Designing a nanobody against a VapC toxin

The target is a type II toxin-antitoxin system VapC family toxin from Methylibium sp.

Target sequence: MSSFVLDTSAALSWCFADEHESFSERLLDQAAQNGVLVPMLWHTEMAAALLAAQRHGLLEATELRLLGGLFDRLQIQTDAAAPERARHDVLLLAQETGLTVQDATYLDLAMRRQLPLATFDPSLQRAAAALRIPTLAP

Starting nanobody, numbered sequentially along the chain: QVQLQESGGGLVQPGGSLRLSCAASGSTFSPNIMGWYRQVPGKERELVATIVGSSVEIFADSARGRFTISRGNAKNTVYLQMNNLKPEDTAVYYCWSLRLGGIRESTWGQGTQVTVSS

Here is the predicted structure of the unmutated complex.
């Protein structure tokens, strides 16, 4: 059902304007039509990013609620894999790639589910390329 | 600076329909979030509908199922189709845009009156 693994950097491109507007909009259309897959930590990372934006004056309280509603309109599937994977396969992948454990979680998910990884993060893009994991990137 | 111009308001009987339009101008970039709020005198503006990009639509409960929102091909125009209008829909309708770049850019239109009465 889900068309790609969504990381926080790609999701933020829907909330905050960037130089890749056409790509970001096409990615949002694909997410809206086909749904997306996220690891559990994505929810906490998104919430942290939106709250930080509000604290830095980029969002008003009503806009914070509005953007939360955006994600409610999307079919966001959360990966059901055991949380202990973070201390096992994901940790080893992070060590091998030089990524944080958080970033390696997205890479692990894309490999396990055989889905492209949507990310604007260059280090994650490079790691995905080295492992021949397809990416959706501007 | 983005400028917003609404049109399409007016007087309509209960059960009728209106289509509001809002054209954005004065910026190199289309705002990524556009939508409609409404205001009854003496009350706060309330959300009616918002569109993110061209495809993700958010509606207030009062609008869900009766209203649709869409964006023009050039992405500088947003439309609100209002069907099965009720007297409680009577309000000034404001177009609103938000672009979150390095700085926050929020713009309101002048408003267009919608009146639903027999």
């Amino acid at each position: 059902m889900s068309s790609f693994v969504l990381d926080t950097s790609a999701a933020l491109s829907w909330c905050f304007a960037d130089e890749h507007e056409s790509f970001s909009e096409r990615l949002l259309d694909q997410a809206a039509q086909n749904g997306v897959l996220v690891p559990m930590l994505w929810h906490t990372e998104m919430a942290a990013a939106l709250l930080a934006a509000q604290r830095h004056g980029l969002l008003e309280a009503t806009e914070l609620r509005l953007l939360g509603g955006l994600f409610d309109r999307l079919q966001i599937q959360t990966d059901a894999a055991a949380p202990e994977r973070a201390r096992h396969d994901v940790l080893l992948l992070a060590q091998e790639t030089g990524l944080t454990v958080q970033d390696a979680t997205y890479l692990d998910l894309a490999m396990r589910r055989q889905l492209p990884l949507a990310t604007f993060d260059p280090s994650l893009q490079r790691a995905a390329a080295a492992l021949r994991i397809p990416t959706l990137a501007p | 600076q983005v400028q917003l111009q609404e049109s399409g308001g007016g007087l309509v009987q209960p059960g009728g329909s209106l289509r509001l339009s809002c054209a954005a101008s004065g910026s190199t970039f289309s705002p990524n979030i556009m939508g409609w709020y409404r205001q009854v005198p003496g009350k706060e503006r309330e959300l009616v509908a918002t569109i993110v990009g061209s495809s993700v639509e958010i509606f207030a409960d009062s609008a869900r199922g009766r209203f649709t929102i869409s964006r023009g091909n050039a992405k500088n125009t947003v439309y609100l189709q209002m069907n099965n209008l009720k007297p409680e829909d009577t309000a000034v309708y404001y177009c609103w845009s938000l672009r979150l770049g390095g700085i926050r850019e929020s713009t309101w239109g002048q408003g267009t009156q919608v009146t639903v009465s027999s």

All structures and outcomes here come from computation rather than measurement.

The first trial is N32F, in CDR1 of the binder, where the asparagine hydrogen-bonds to the backbone of target W14 and C15. In the N32F variant, predicted recognition of the target is about the same. The phenylalanine packs against target W14, E25 and L28, which may roughly repay the lost hydrogen bonds. The starting sequence remains the working design.

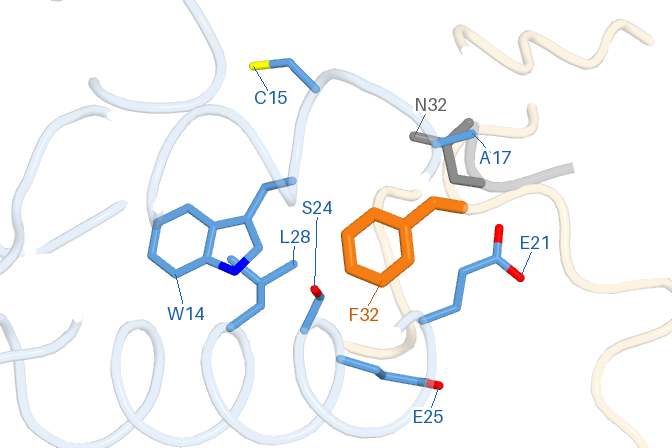
N32F, with the old side chain in gray, the new one in orange and target residues in blue, including W14, C15, E25 and L28. In every panel, a dashed line is a polar contact in that particular model; some don't hold up in repeat predictions, and the text doesn't count them.

The second trial combines I33V in CDR1 with L98F and G102N in CDR3. L98 packs against target E63, while I33 only grazes target L66 and L67, and G102 grazes target L58. If these substitutions are applied, binding is predicted to go down. The variant has no reliable modelled pose, so there are no new contacts to inspect and no way to single out a cause. All three are dropped.

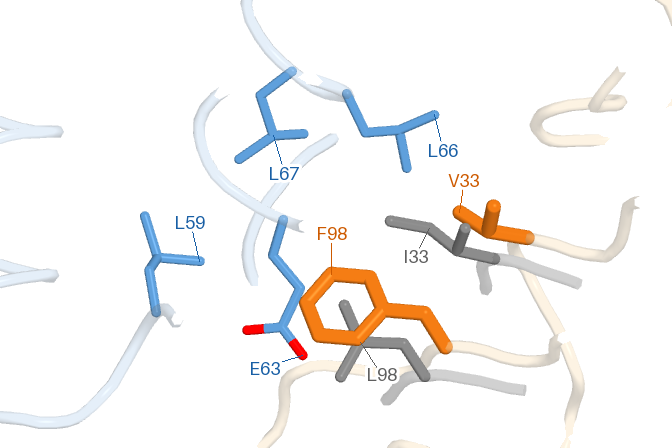
L98F and I33V beside target L59, E63, L66 and L67.

The third trial, E105Q, removes a negative charge from a CDR3 position that has no consistent contact with the target. With E105Q applied, predicted binding is maintained. The glutamine finds no lasting partner either, which suggests that this charge matters little to the interface. The working design keeps E105.

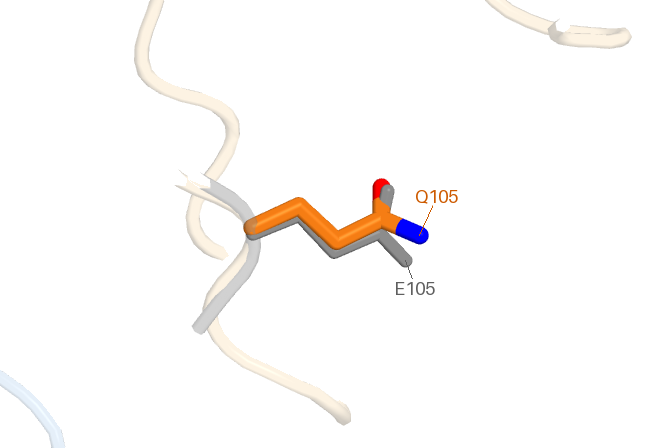
E105Q, with no target residue near enough to be drawn.

The fourth trial makes one substitution in each CDR: F29N, E57Q and L100V. F29 lightly brushes target E21, and E57 does the same to target R73. L100 packs against target F16 and L59, and its backbone hydrogen-bonds to that of target A17. Edited this way, the binder is expected to bind more strongly, and all three substitutions enter the working design.

V100 keeps the backbone bond and the F16 contact but leans on target L58 instead of L59, and binder W96 gains packing against target E63. N29 and Q57 remain at the margin. The shorter valine may sit more comfortably against these target loops, though the gain cannot be assigned to any one substitution.

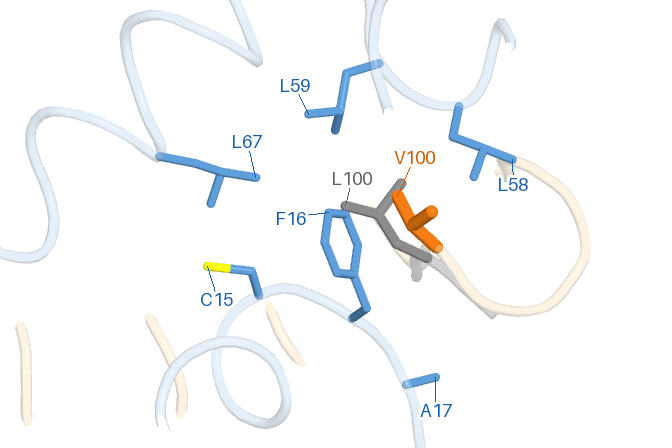
L100V among target residues including F16, A17, L58 and L59.

The fifth trial rewrites a stretch of CDR2 with V52Y, G53F and S54K. V52 rests on target L70, G53 skims target E25, and S54 hydrogen-bonds to that same glutamate. The predicted consequence is that binding worsens, so the set is discarded.

Y52 packs against target L67 and L70 and hydrogen-bonds to the L66 backbone, F53 reaches target W14, E21, E25 and L28, and K54 bonds to E25 through its backbone. Neighboring residues gain some contacts, but binder V56, I58 and K75 lose their packing on target R73, L66 and E25, respectively. The added bulk may unsettle a fit that was already close.

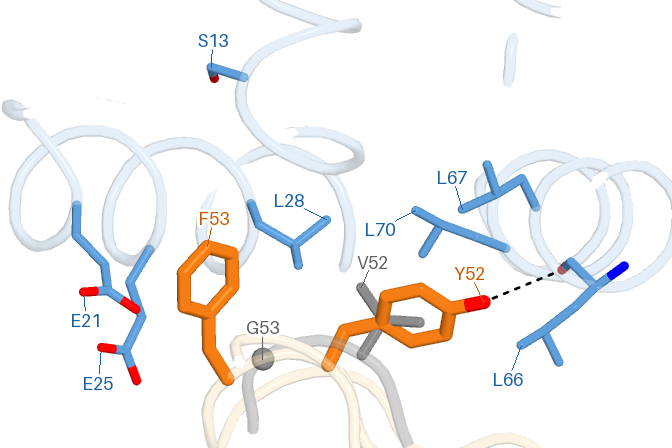
V52Y and G53F with target E21, E25, L28, L66, L67 and L70.

The sixth trial is V56F, at a CDR2 valine that nestles against target L28, L70 and R73. Modelled binding is diminished by it, and the valine stays. The ring keeps those partners and adds target A32 and L74. Other contacts appear too, such as a hydrogen bond from binder S106 to target E63, but binder I58 comes off target L66. Fitting a ring between these target helices may displace the rest of CDR2, a reminder that touching more residues need not mean fitting better.

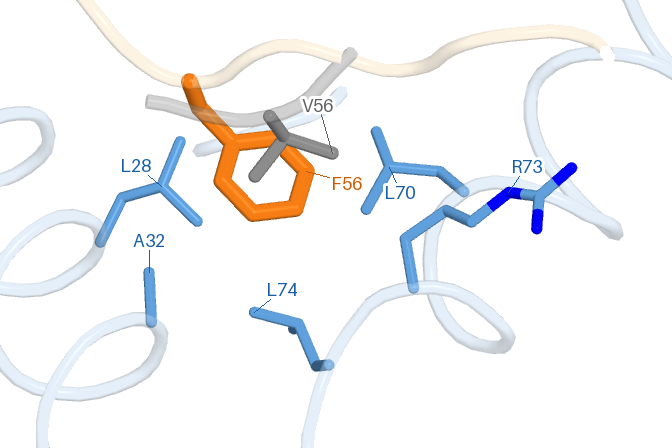
V56F among target L28, A32, L70, R73 and L74.

The seventh trial, T50S, takes a methyl group from a CDR2 threonine that packs against target L66. In the T50S variant, predicted recognition is poorer, and the substitution is set aside. Serine hardly reaches the leucine. Binder I33 now packs there, while binder N32 loses its bond to the backbone of target W14. The methyl group probably supplies useful nonpolar contact with L66.

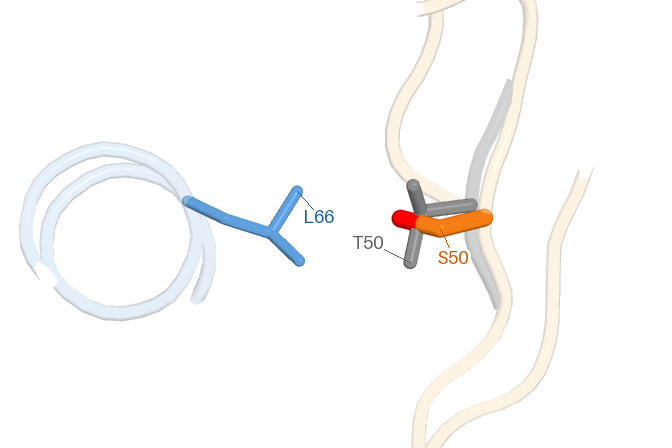
T50S next to target L66.

The eighth trial is V56W, again at the valine that meets target L28, L70 and R73. If V56W is applied, binding is predicted to go down sharply, so the working design is unchanged. No dependable pose emerges. Taken with V56F, this suggests a size limit, since phenylalanine costs something and the larger tryptophan costs much more.

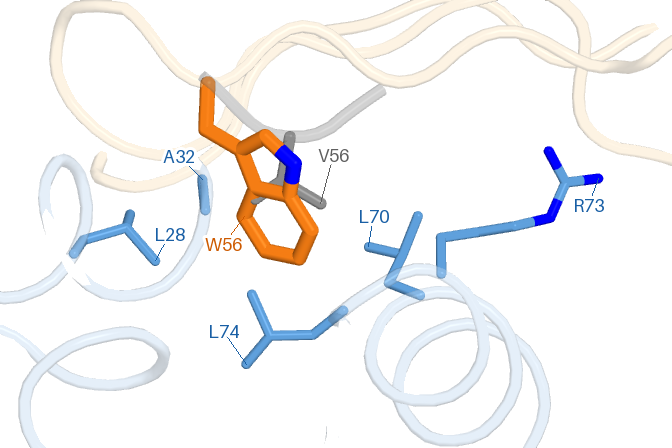
V56W with target L28, A32, L70, R73 and L74.

The ninth trial applies N32F to the working design, which now carries F29N, E57Q and L100V. In this setting the asparagine hydrogen-bonds to the backbone of target W14. With N32F applied, predicted binding is enhanced, and the substitution is carried forward.

The ring lies against target W14, E25 and L28, as it does in the first trial, while binder W96 loses its packing on target E63. Tryptophan, leucine and the carbon stem of glutamate make a suitable surface for an aromatic side chain. The different outcome may arise because the asparagine, no longer bonded to target C15, has less to give up. Whatever the cause, the value of a substitution can depend on the rest of the sequence.

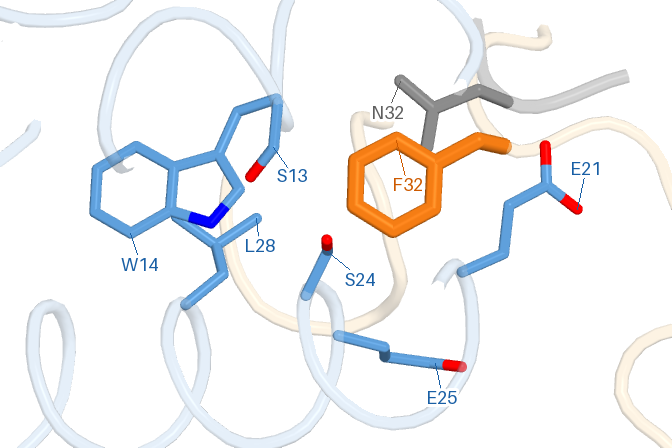
N32F beside target residues including W14, E21, E25 and L28.

The tenth trial is S55W, at a CDR2 serine that both hydrogen-bonds to target D29 and packs against it. With this substitution, the binder is expected to bind far less strongly, and S55 is retained. The variant cannot be placed on the target with confidence. A small hydroxyl is a natural partner for aspartate, and tryptophan probably sacrifices that bond while crowding the helix.

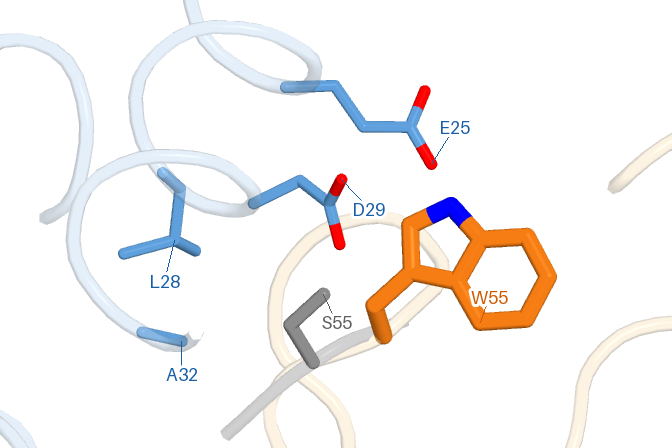
S55W facing target E25, L28, D29 and A32.

The eleventh trial is Q57W, at a CDR2 glutamine in only glancing contact with target R73. The computed consequence is that binding worsens greatly, and the glutamine stays. W57 makes a backbone hydrogen bond to target R73, and binder V56 picks up packing on target L70. These contacts do not explain the loss.

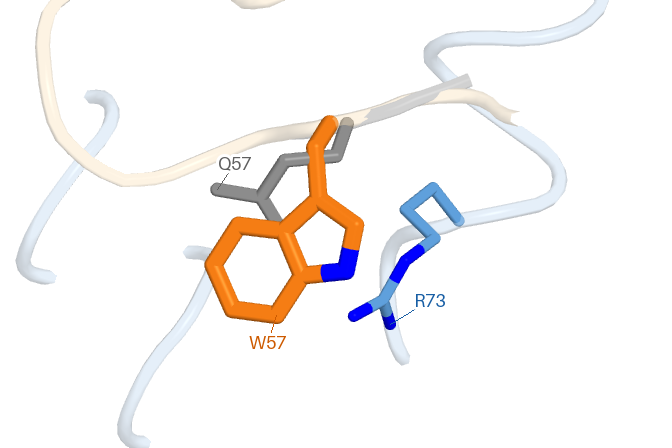
Q57W next to target R73.

The twelfth trial brings together T50P, G53A and V56I in CDR2. T50 packs against target L66, G53 skims target E25 and L28, and V56 rests on target L28 and R73. Predicted binding is greatly diminished by the combination, which yields no reliable pose and is dropped. Proline could distort the backbone, and the other two substitutions add bulk where room may be scarce, but their effects cannot be separated.

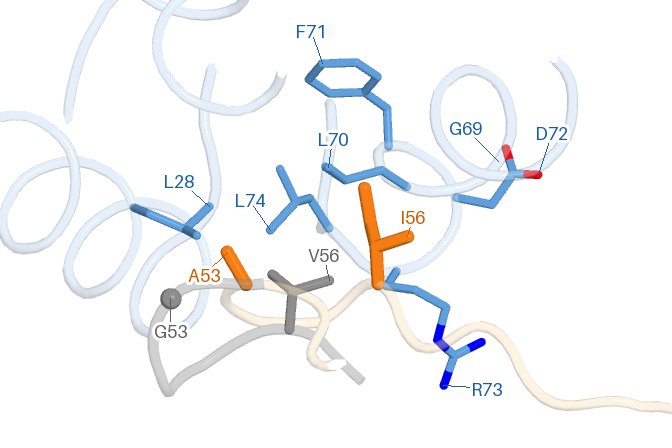
V56I and G53A, laid onto the working design's pose, near target L28, L70, R73 and L74.

The thirteenth trial combines I58L in CDR2 with I103V and R104W in CDR3. Binder I58 packs against target L66 and L70, and I103 grazes target L58. R104 lies against target L58 and E60 and forms salt bridges with target E60 and E63. In this variant, predicted recognition is far poorer, and none of the substitutions is kept. There is no trustworthy pose to examine. Losing the positive charge beside the glutamates is a plausible cause, although R104W is not tested alone.

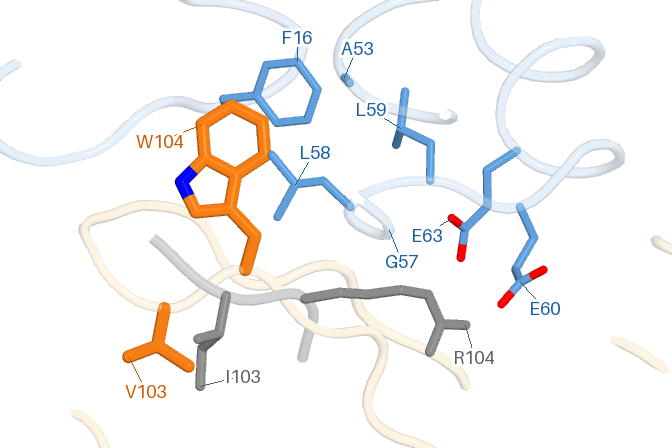
R104W and I103V with target residues including F16, L58, E60 and E63.

The fourteenth trial is G102R, at a CDR3 glycine that just brushes target L58. If G102R is applied, binding is predicted to go up, and the arginine joins the working design. It too only brushes L58, so direct contacts do not account for the gain. Longer-range attraction to the acidic residues of this site, or a less flexible CDR3, might contribute.

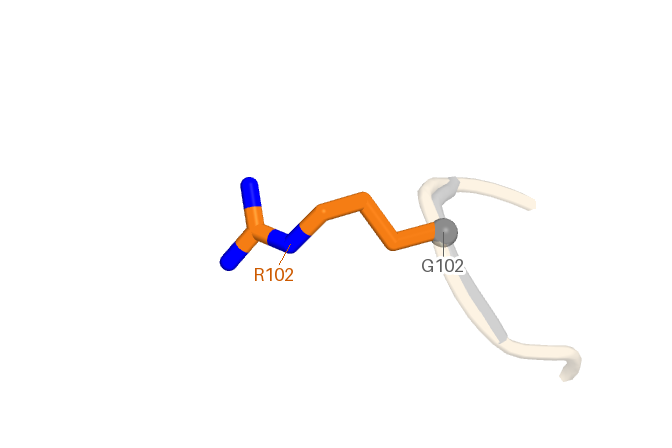
G102R, with no target residue close enough to be drawn.

The fifteenth trial is G101L, at the neighboring glycine, which lightly touches target A17 and L58. With G101L applied, predicted binding is greatly reduced, and G101 stays. The variant settles into no convincing pose. Glycine can adopt backbone angles that other residues resist, so CDR3 may need it to turn here, or there may simply be no room for leucine.

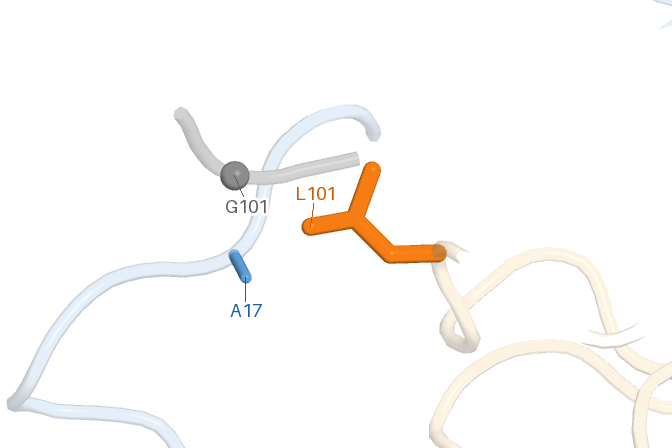
G101L, laid onto the working design's pose, beside target A17.

The sixteenth trial combines V52I, V100L and G101L. V52 packs against target L70, V100 meets target F16 and L58 and shares a backbone hydrogen bond with target A17, and G101 grazes target A17 and L58. Edited this way, the binder is expected to bind far less strongly, and the set is discarded. Again no reliable pose is found. G101L is enough to cause a large predicted loss by itself, so this says little about the other two substitutions.

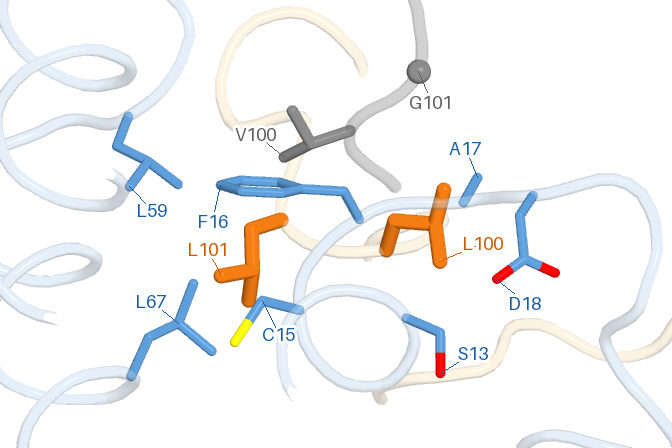
V100L and G101L, laid onto the working design's pose, near target F16, A17, D18 and L59.

The best design overall is the one from the fourteenth trial, carrying F29N, N32F, E57Q, L100V and G102R. It is predicted to bind far better than the starting nanobody, and its interface is modelled with confidence.

Final sequence: QVQLQESGGGLVQPGGSLRLSCAASGSTNSPFIMGWYRQVPGKERELVATIVGSSVQIFADSARGRFTISRGNAKNTVYLQMNNLKPEDTAVYYCWSLRVGRIRESTWGQGTQVTVSS

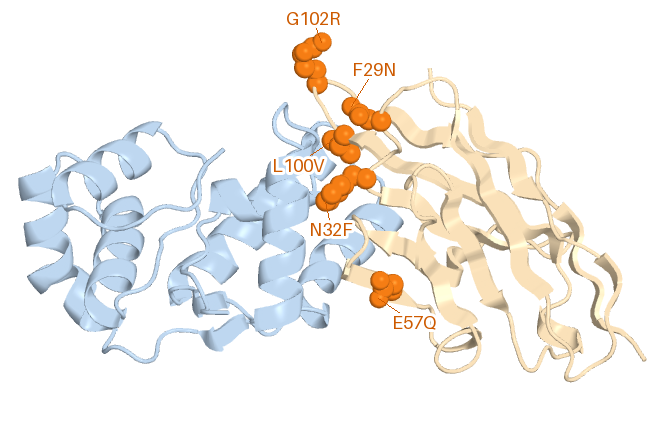
The whole final complex, with the target in pale blue, the binder in pale orange and the side chains that differ from the start as orange spheres.

Against this target, the predictions favor compact side chains on the helical leucines: binder T50, V52, V56 and I58 together cover target L28, L66 and L70. Aromatic rings have a place at binder W96, also on L66, and at F32, which lies on target W14, E25 and L28 and helps once F29N, E57Q and L100V are present. At the target's loops, the favored design sets the small hydrophobic V100 against target F16 and L58, with a backbone bond to target A17.

The acidic parts of the site are best met, in these models, by small hydroxyls and positive charges. Binder S54 and K75 pair with target E25, S55 with target D29, and R104 with target E63, against which binder L98 also packs. Glycine is preferred to leucine at binder position 101 and arginine to glycine at 102, though neither position makes much contact. The predictions argue against aromatic bulk at binder positions 55 to 57, against trimming T50 to serine and, less certainly, against enlarging positions 52 to 54 or giving up the charge of R104.